Client: The target is a bacterial DUF1488 domain-containing protein.

Target sequence: MNQSIQFPDREEWDEAEKRVLFPAIVDGLLVECMISADVIIKRYGKAYCPLELFRQHRWDLEEEFETVILSGRDDKFGRYSLPSDCSANK

Starting minibinder sequence: SAEEDAYWRGVAEGKVLALRDVARFVERNPGAPAVAIALLEGLLADVERDHAEFQAVVAGRPSVSAQAEQTLRQFEFLRRLIQRLLEELRQ

The two are predicted to dock like this:
Amino acid sequence: MNQSIQFPDREEWDEAEKRVLFPAIVDGLLVECMISADVIIKRYGKAYCPLELFRQHRWDLEEEFETVILSGRDDKFGRYSLPSDCSANK
Amino acid sequence: SAEEDAYWRGVAEGKVLALRDVARFVERNPGAPAVAIALLEGLLADVERDHAEFQAVVAGRPSVSAQAEQTLRQFEFLRRLIQRLLEELRQ
Repeated sequence: MNQSIQFPDREEWDEAEKRVLFPAIVDGLLVECMISADVIIKRYGKAYCPLELFRQHRWDLEEEFETVILSGRDDKFGRYSLPSDCSANK
Repeated sequence: SAEEDAYWRGVAEGKVLALRDVARFVERNPGAPAVAIALLEGLLADVERDHAEFQAVVAGRPSVSAQAEQTLRQFEFLRRLIQRLLEELRQ
């Protein structure tokens, strides 16, 4: 049984960049994941606090981030984002 | 020992958090590359020092636990990433 990716139960709101930051442990390596409020709202369609929307849909997002992490496509700081998030800001 | 492994994992994880703080600083301050370089140089020195010290600790053991191997990989990952970032910023 392969348990190569785990997500600690913590998250944080980045007000300056309007995104949620959350950790992952990839085969024992601690890395950072981030998802913008814009992506969260587009997917889950509410004018709620983005952090609470993230918490409500965390399981789905973690599953999706597993795919992103396994693809190995991090940014220059070693952080992972969803494909829909990468092109809009950089 | 298990206690020693947990300590060093915490050290390595602290460096990951420090890099996150530098990344956020760089994003918020694109006009301050000299400050970013100084922060990364300090972090690299800390990572290299801790990595070398833990390598010496592990070298004295008859075998290396999976956690210790993962911690060594964490230090190596951070070292290489920070070195690459410095090369880019210094251009």

Consultant: All structures and binding effects here are predictions, not experimental findings.

Client: The first trial makes the binder replacements R9→L, F77→L and E88→D. Is this variant a stronger binder?

Consultant: No, it is predicted to be weaker. Binder R9 hydrogen-bonds to the backbone of target G28, which a leucine side chain cannot do. Binder L77 gains packing against target L29, while position 88 only grazes target K76 either way. The lost hydrogen bond may contribute, but no replacement is isolated. The starting design remains the incumbent, the best so far.

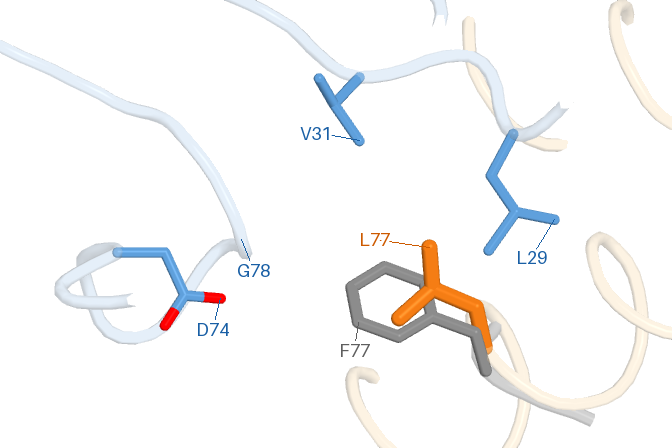
Binder F77→L, with the old side chain gray, the new one orange, and target L29, V31, D74 and G78 blue. In every panel, a dashed line is a polar contact in that particular model; some don't hold up in repeat predictions, and the text doesn't count them.

Client: Is the variant with Q70→R, Q74→R and L81→I worse at binding than the incumbent?

Consultant: Yes, far worse in the prediction, with no reliable bound position. In the incumbent's third helix, Q70 and Q74 hydrogen-bond to the backbone of target D27 and L30 respectively, and binder L81 rests on target F77. Two long arginines may fit poorly so close to the target's backbone, though that is an inference.

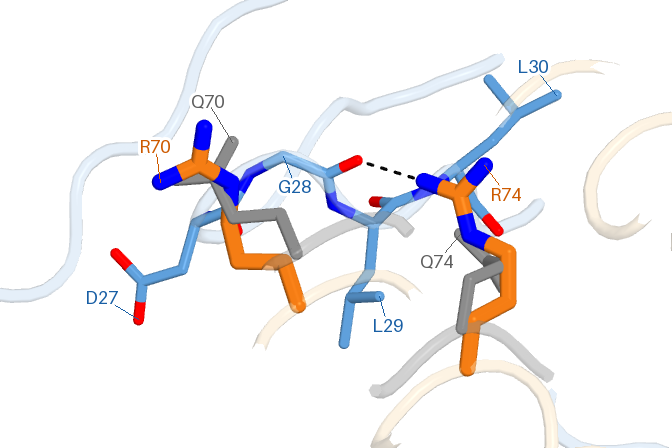
Binder Q74→R and Q70→R, with target D27, G28, L29 and L30.

Client: Characterise the binding outcome of L19→I, R20→A and E27→K.

Consultant: Predicted binding is severely impaired, and the binder's placement becomes uncertain. In the incumbent's first helix, R20 forms a salt bridge with target E12, and binder E27 pairs with target R19 and R79. Alanine removes one charge and lysine reverses the other, plausibly repelling those arginines. Binder L19 has little contact to lose.

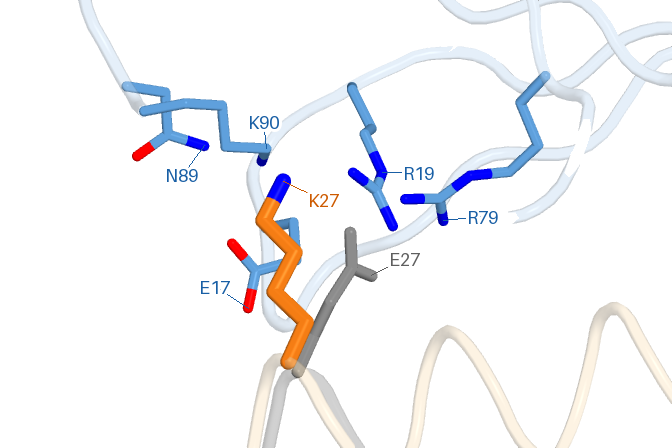
Binder E27→K overlaid on the earlier pose, with target E17, R19 and R79.

Client: Does F77→R make a stronger binder?

Consultant: Yes, it is predicted to be far stronger. The binder's phenylalanine, on the third helix, only brushes target G78. Arginine lies against target L29, forms a salt bridge with target D74 and hydrogen-bonds to the backbone of target G78. Its hydrocarbon stem and charged tip appear to suit a site where a nonpolar strand residue meets an acidic loop residue. This variant becomes the incumbent.

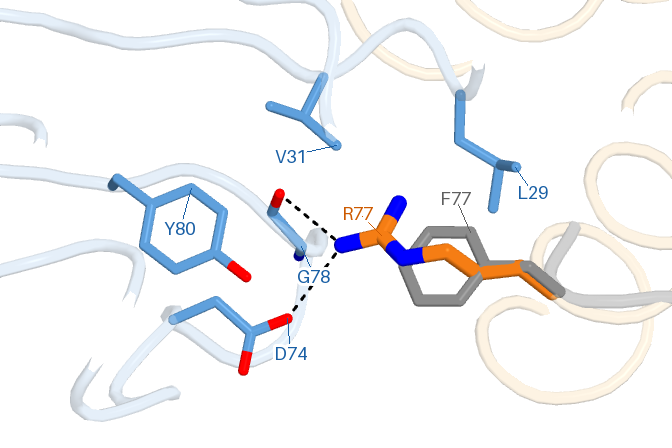
Binder F77→R, with target L29, V31, D74, G78 and Y80.

Client: Is the variant with E27→W, Q74→Y and E88→F worse than the incumbent?

Consultant: Yes, modelled binding is much worse, and no dependable pose emerges. Tryptophan cannot keep binder E27's salt bridges to target R19 and R79, and tyrosine may be too bulky where binder Q74 meets the backbone of target L30. Binder E88 makes only marginal contact with target K76. The three effects cannot be separated.

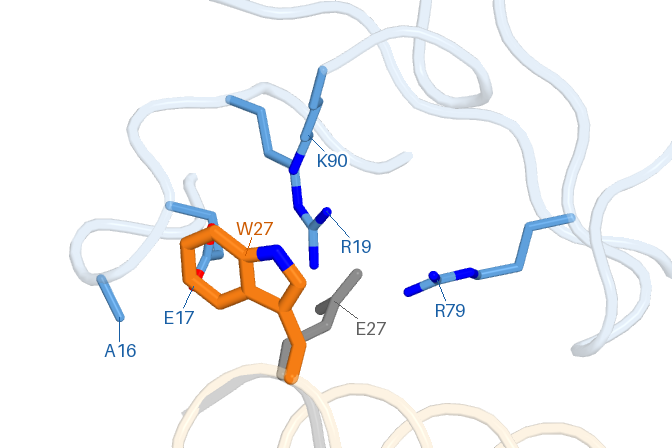
Binder E27→W overlaid on the earlier pose, with target A16, E17, R19 and R79.

Client: Characterise the outcome of E13→H, V16→I and A23→H.

Consultant: Computed binding is greatly impaired, with no trustworthy arrangement of the complex. Along the incumbent's first helix, E13 and V16 sit against target L30, and binder A23 against target F77. Histidine may crowd a space that alanine fills neatly, but the other replacements could matter as much.

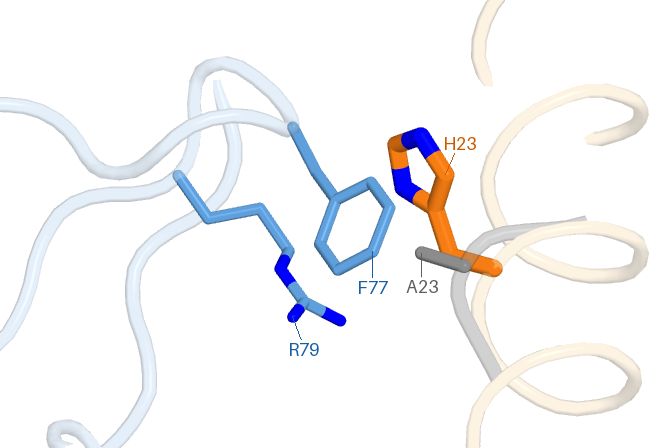
Binder A23→H, with target F77 and R79.

Client: Is the variant with E13→K, E27→D and L81→R a stronger binder?

Consultant: No, it is expected to be weaker. Binder R81 keeps leucine's packing and adds a salt bridge to target D74 and hydrogen bonds to the backbone of target D75 and K76. Binder D27 still pairs with target R19 and R79. However, binder K13 nearly loses target L30, binder R20 loses its bridges to target E12 and E32, and binder R24 trades target D14 for E32. Gains at one site can come with losses elsewhere.

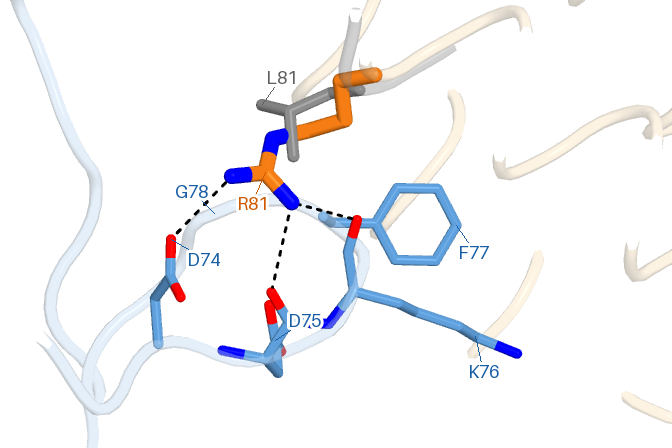
Binder L81→R, with target D74, D75, K76, F77 and G78.

Client: Is the A66→I variant worse at binding than the incumbent?

Consultant: No, they are predicted to be comparable. Neither alanine nor isoleucine at this third-helix position makes lasting contact with the target, so the extra nonpolar surface presumably has nothing to meet. The replacement is not kept.

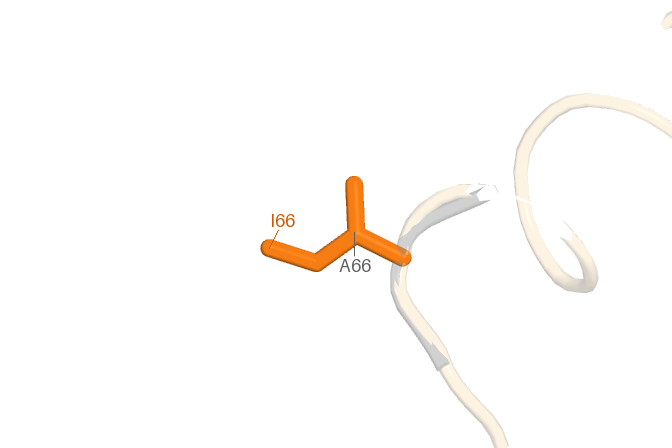
Binder A66→I, with no target residue near enough to draw.

Client: Characterise the binding outcome of E13→A.

Consultant: Binding is predicted to be impaired. Binder E13 leans on target L30, which alanine scarcely reaches. This single replacement suggests that glutamate's length is useful here: a charged residue can also supply packing through its methylene groups.

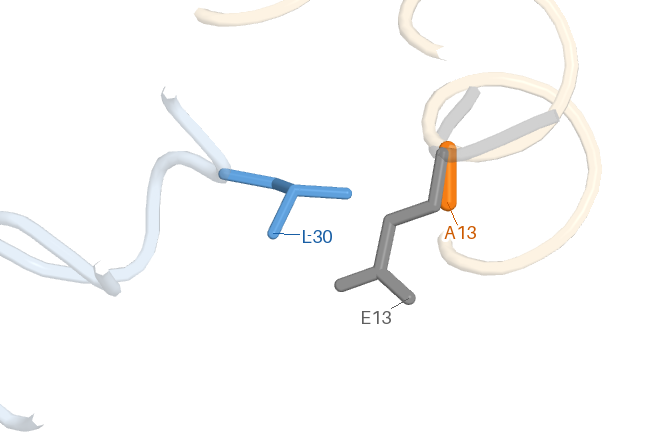
Binder E13→A, with target L30.

Client: Do E13→R, L17→R and Q74→S give a stronger binder?

Consultant: No, a far weaker one in the prediction. Binder R13 still lies against target L30, but binder R17 loses leucine's faint contact with target E32. Binder S74 gives up the hydrogen bond to target L30's backbone and most of the packing on target L29, and binder R9 loses its bond to target G28. Serine may be too short, though it is not tested alone.

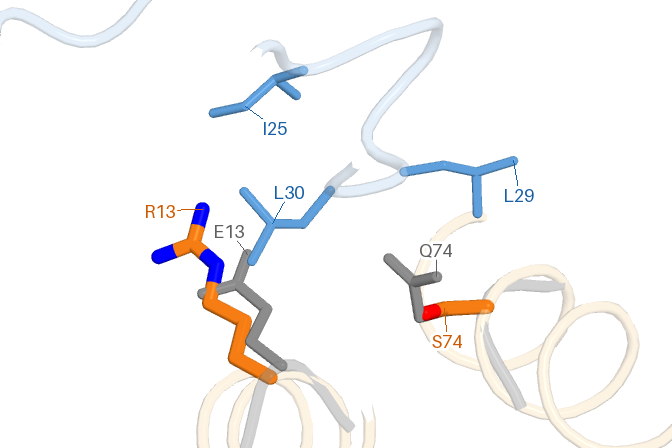
Binder E13→R and Q74→S, with target I25, L29 and L30.

Client: Is the variant with R73→E, R77→E and R84→K worse than the incumbent?

Consultant: Yes, computed binding is far worse, and the binder cannot be placed with confidence. Binder R73 and R77 donate hydrogen bonds to the backbone of target D27 and G78 respectively, and R77 pairs with target D74. Glutamate cannot donate those bonds and would probably be repelled by the aspartates. Binder R84 has no stable contact to lose.

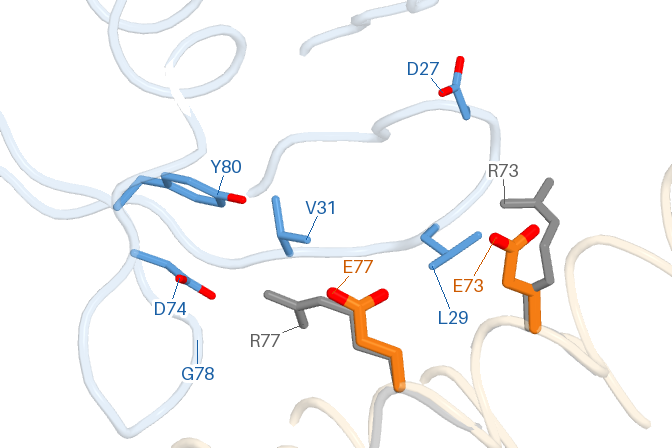
Binder R77→E and R73→E overlaid on the earlier pose, with target D27, L29, D74 and G78.

Client: Characterise the outcome of E13→P.

Consultant: Modelled binding is impaired. Proline keeps little of glutamate's contact with target L30. Binder R9 also loses its hydrogen bond to target G28, and binder Q70 its packing against target D27. Proline lacks a backbone amide hydrogen, so it may disturb the first helix as well as shortening the reach.

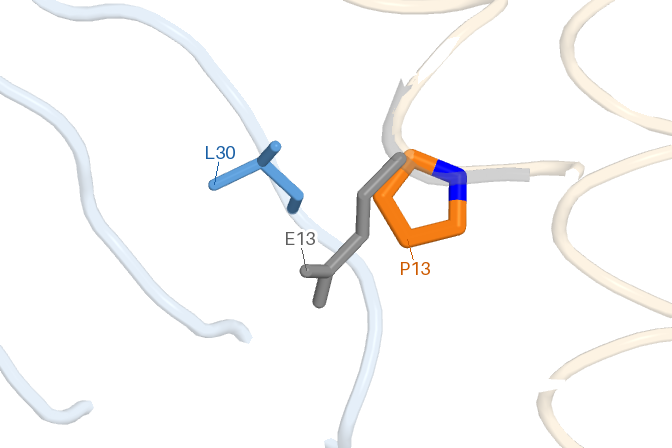
Binder E13→P, with target L30.

Client: Is the L19→M variant a stronger binder?

Consultant: No, it is predicted to bind about as well. Methionine settles against target F77, which leucine only skims, but binder R20 loses its salt bridge to target E32. The gain and loss may cancel, and the incumbent stays.

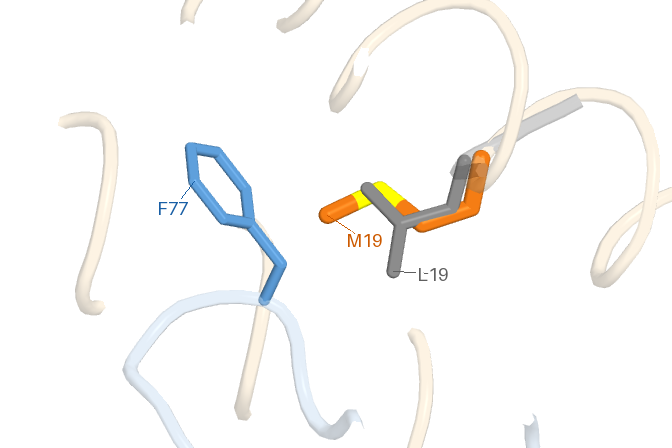
Binder L19→M, with target F77.

Client: Is the L85→K variant worse at binding than the incumbent?

Consultant: No, their computed binding is comparable. Binder L85 contacts target K76 and F77. Lysine keeps only the latter, perhaps through its long hydrocarbon stem, and binder L19 now also meets that ring. The replacement is tolerated but not carried forward.

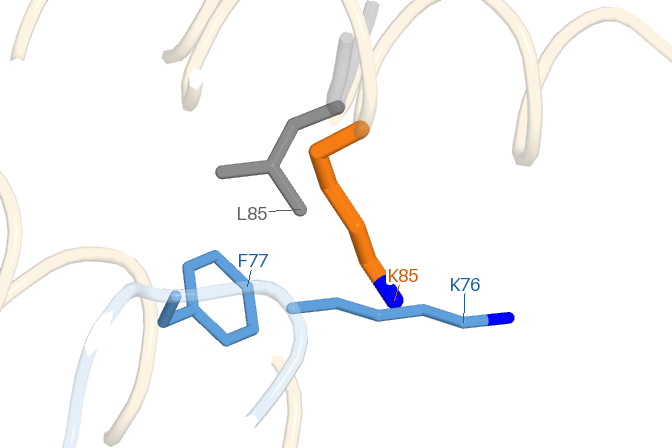
Binder L85→K, with target K76 and F77.

Client: Characterise the binding outcome of Q70→S.

Consultant: Predicted binding is essentially unchanged. Binder Q70 touches target D27 and G28, whereas serine retains only G28. Binder R9's hydrogen bond to target G28 also disappears, suggesting that neither lost contact is essential. The incumbent keeps Q70.

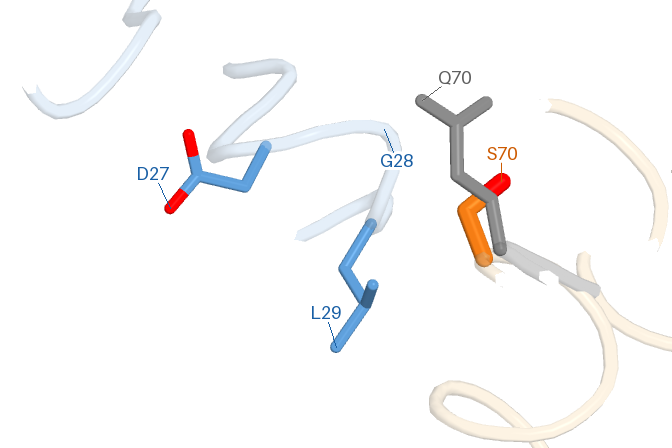
Binder Q70→S, with target D27, G28 and L29.

Client: Is the variant with R20→N, V26→I and R28→Q a stronger binder?

Consultant: Yes, it is predicted to be stronger. Binder N20 hydrogen-bonds to target E32, replacing arginine's salt bridges to target E12 and E32. Binder I26 and Q28 preserve packing against target F77 and A16 respectively. Binder R24 loses its bridge to target E12, and binder Q70 its contact with target D27. These contacts do not readily explain the gain, and no single replacement can take the credit. All three enter the new incumbent.

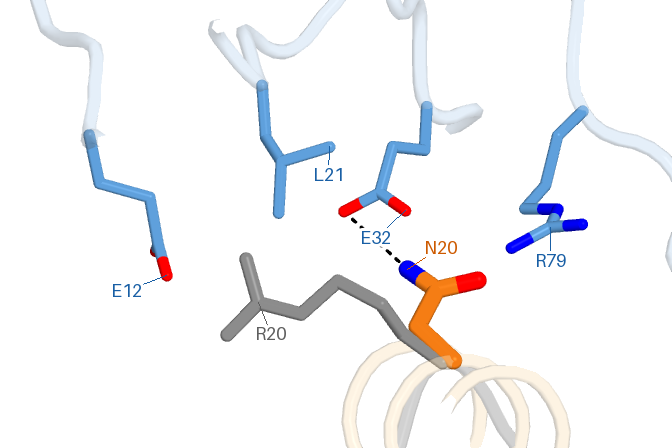
Binder R20→N, with target E12, L21, E32 and R79.

Client: Is the Q74→W variant worse at binding than this incumbent?

Consultant: Yes, far worse in the prediction. Tryptophan spreads over target G28, L29 and L30, and the backbone hydrogen bond moves from L30 to G28. Meanwhile binder R73 comes off target L29, binder R77 loses its bond to target G78, and binder L81 leaves target F77. The large ring probably displaces its neighbours along the third helix.

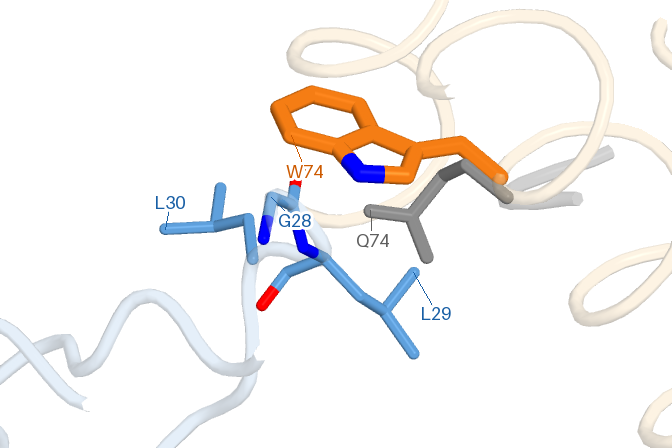
Binder Q74→W, with target G28, L29 and L30.

Client: Characterise the outcome of V16→F, N20→R and A34→E.

Consultant: Modelled binding is severely impaired. Binder F16 extends valine's contact with target L30 to V31 and E32. Binder R20 exchanges the hydrogen bond to target E32 for a salt bridge to target E12, and binder R24 regains that partner too. Binder E34, on the second helix, has no steady contact, while binder E88 loses a bridge to target K76. Crowding by phenylalanine is possible, but the contacts leave so large a drop unexplained.

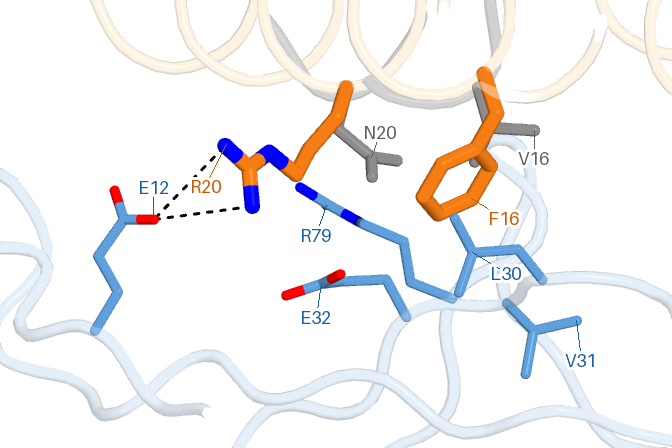
Binder N20→R and V16→F, with target E12, L30, V31, E32 and R79.

Client: Which design is best overall?

Consultant: The one carrying F77→R, R20→N, V26→I and R28→Q. It is predicted to bind far better than the start, with a confidently modelled interface.

Final sequence: SAEEDAYWRGVAEGKVLALNDVARFIEQNPGAPAVAIALLEGLLADVERDHAEFQAVVAGRPSVSAQAEQTLRQFERLRRLIQRLLEELRQ

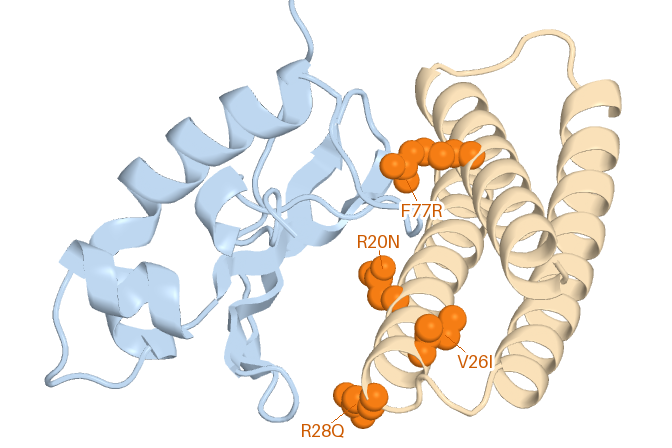
The final complex, with the target pale blue, the binder pale orange and the side chains that differ from the start as orange spheres.

Client: What does this target want from a binder?

Consultant: The predictions favor two helices covering target L29, L30 and F77, with polar partners around them. The clearest preference is arginine at binder position 77, reaching target L29, D74 and the backbone of G78. On the same helix, glutamine at 74 bonds to target L30's backbone, binder R73 lies against target L29, and binder L81 and L85 cover target F77.

On the binder's first helix, they favor glutamate over alanine or proline at 13, beside target L30. The best design also has compact side chains at 16 and 23, an acid at 27 facing target R19 and R79, and binder N20, I26 and Q28, which are supported only as a set. Binder positions 19, 66, 70 and 85 each tolerate the single replacement tried.

The predictions disfavor tryptophan at binder position 74, and every combination that replaces that glutamine also fares badly. With less certainty, since the replacements come in groups, they disfavor charge reversals at binder 27, 73 and 77 and added bulk at 16 and 23. New contacts are best judged alongside what they cost the rest of the interface.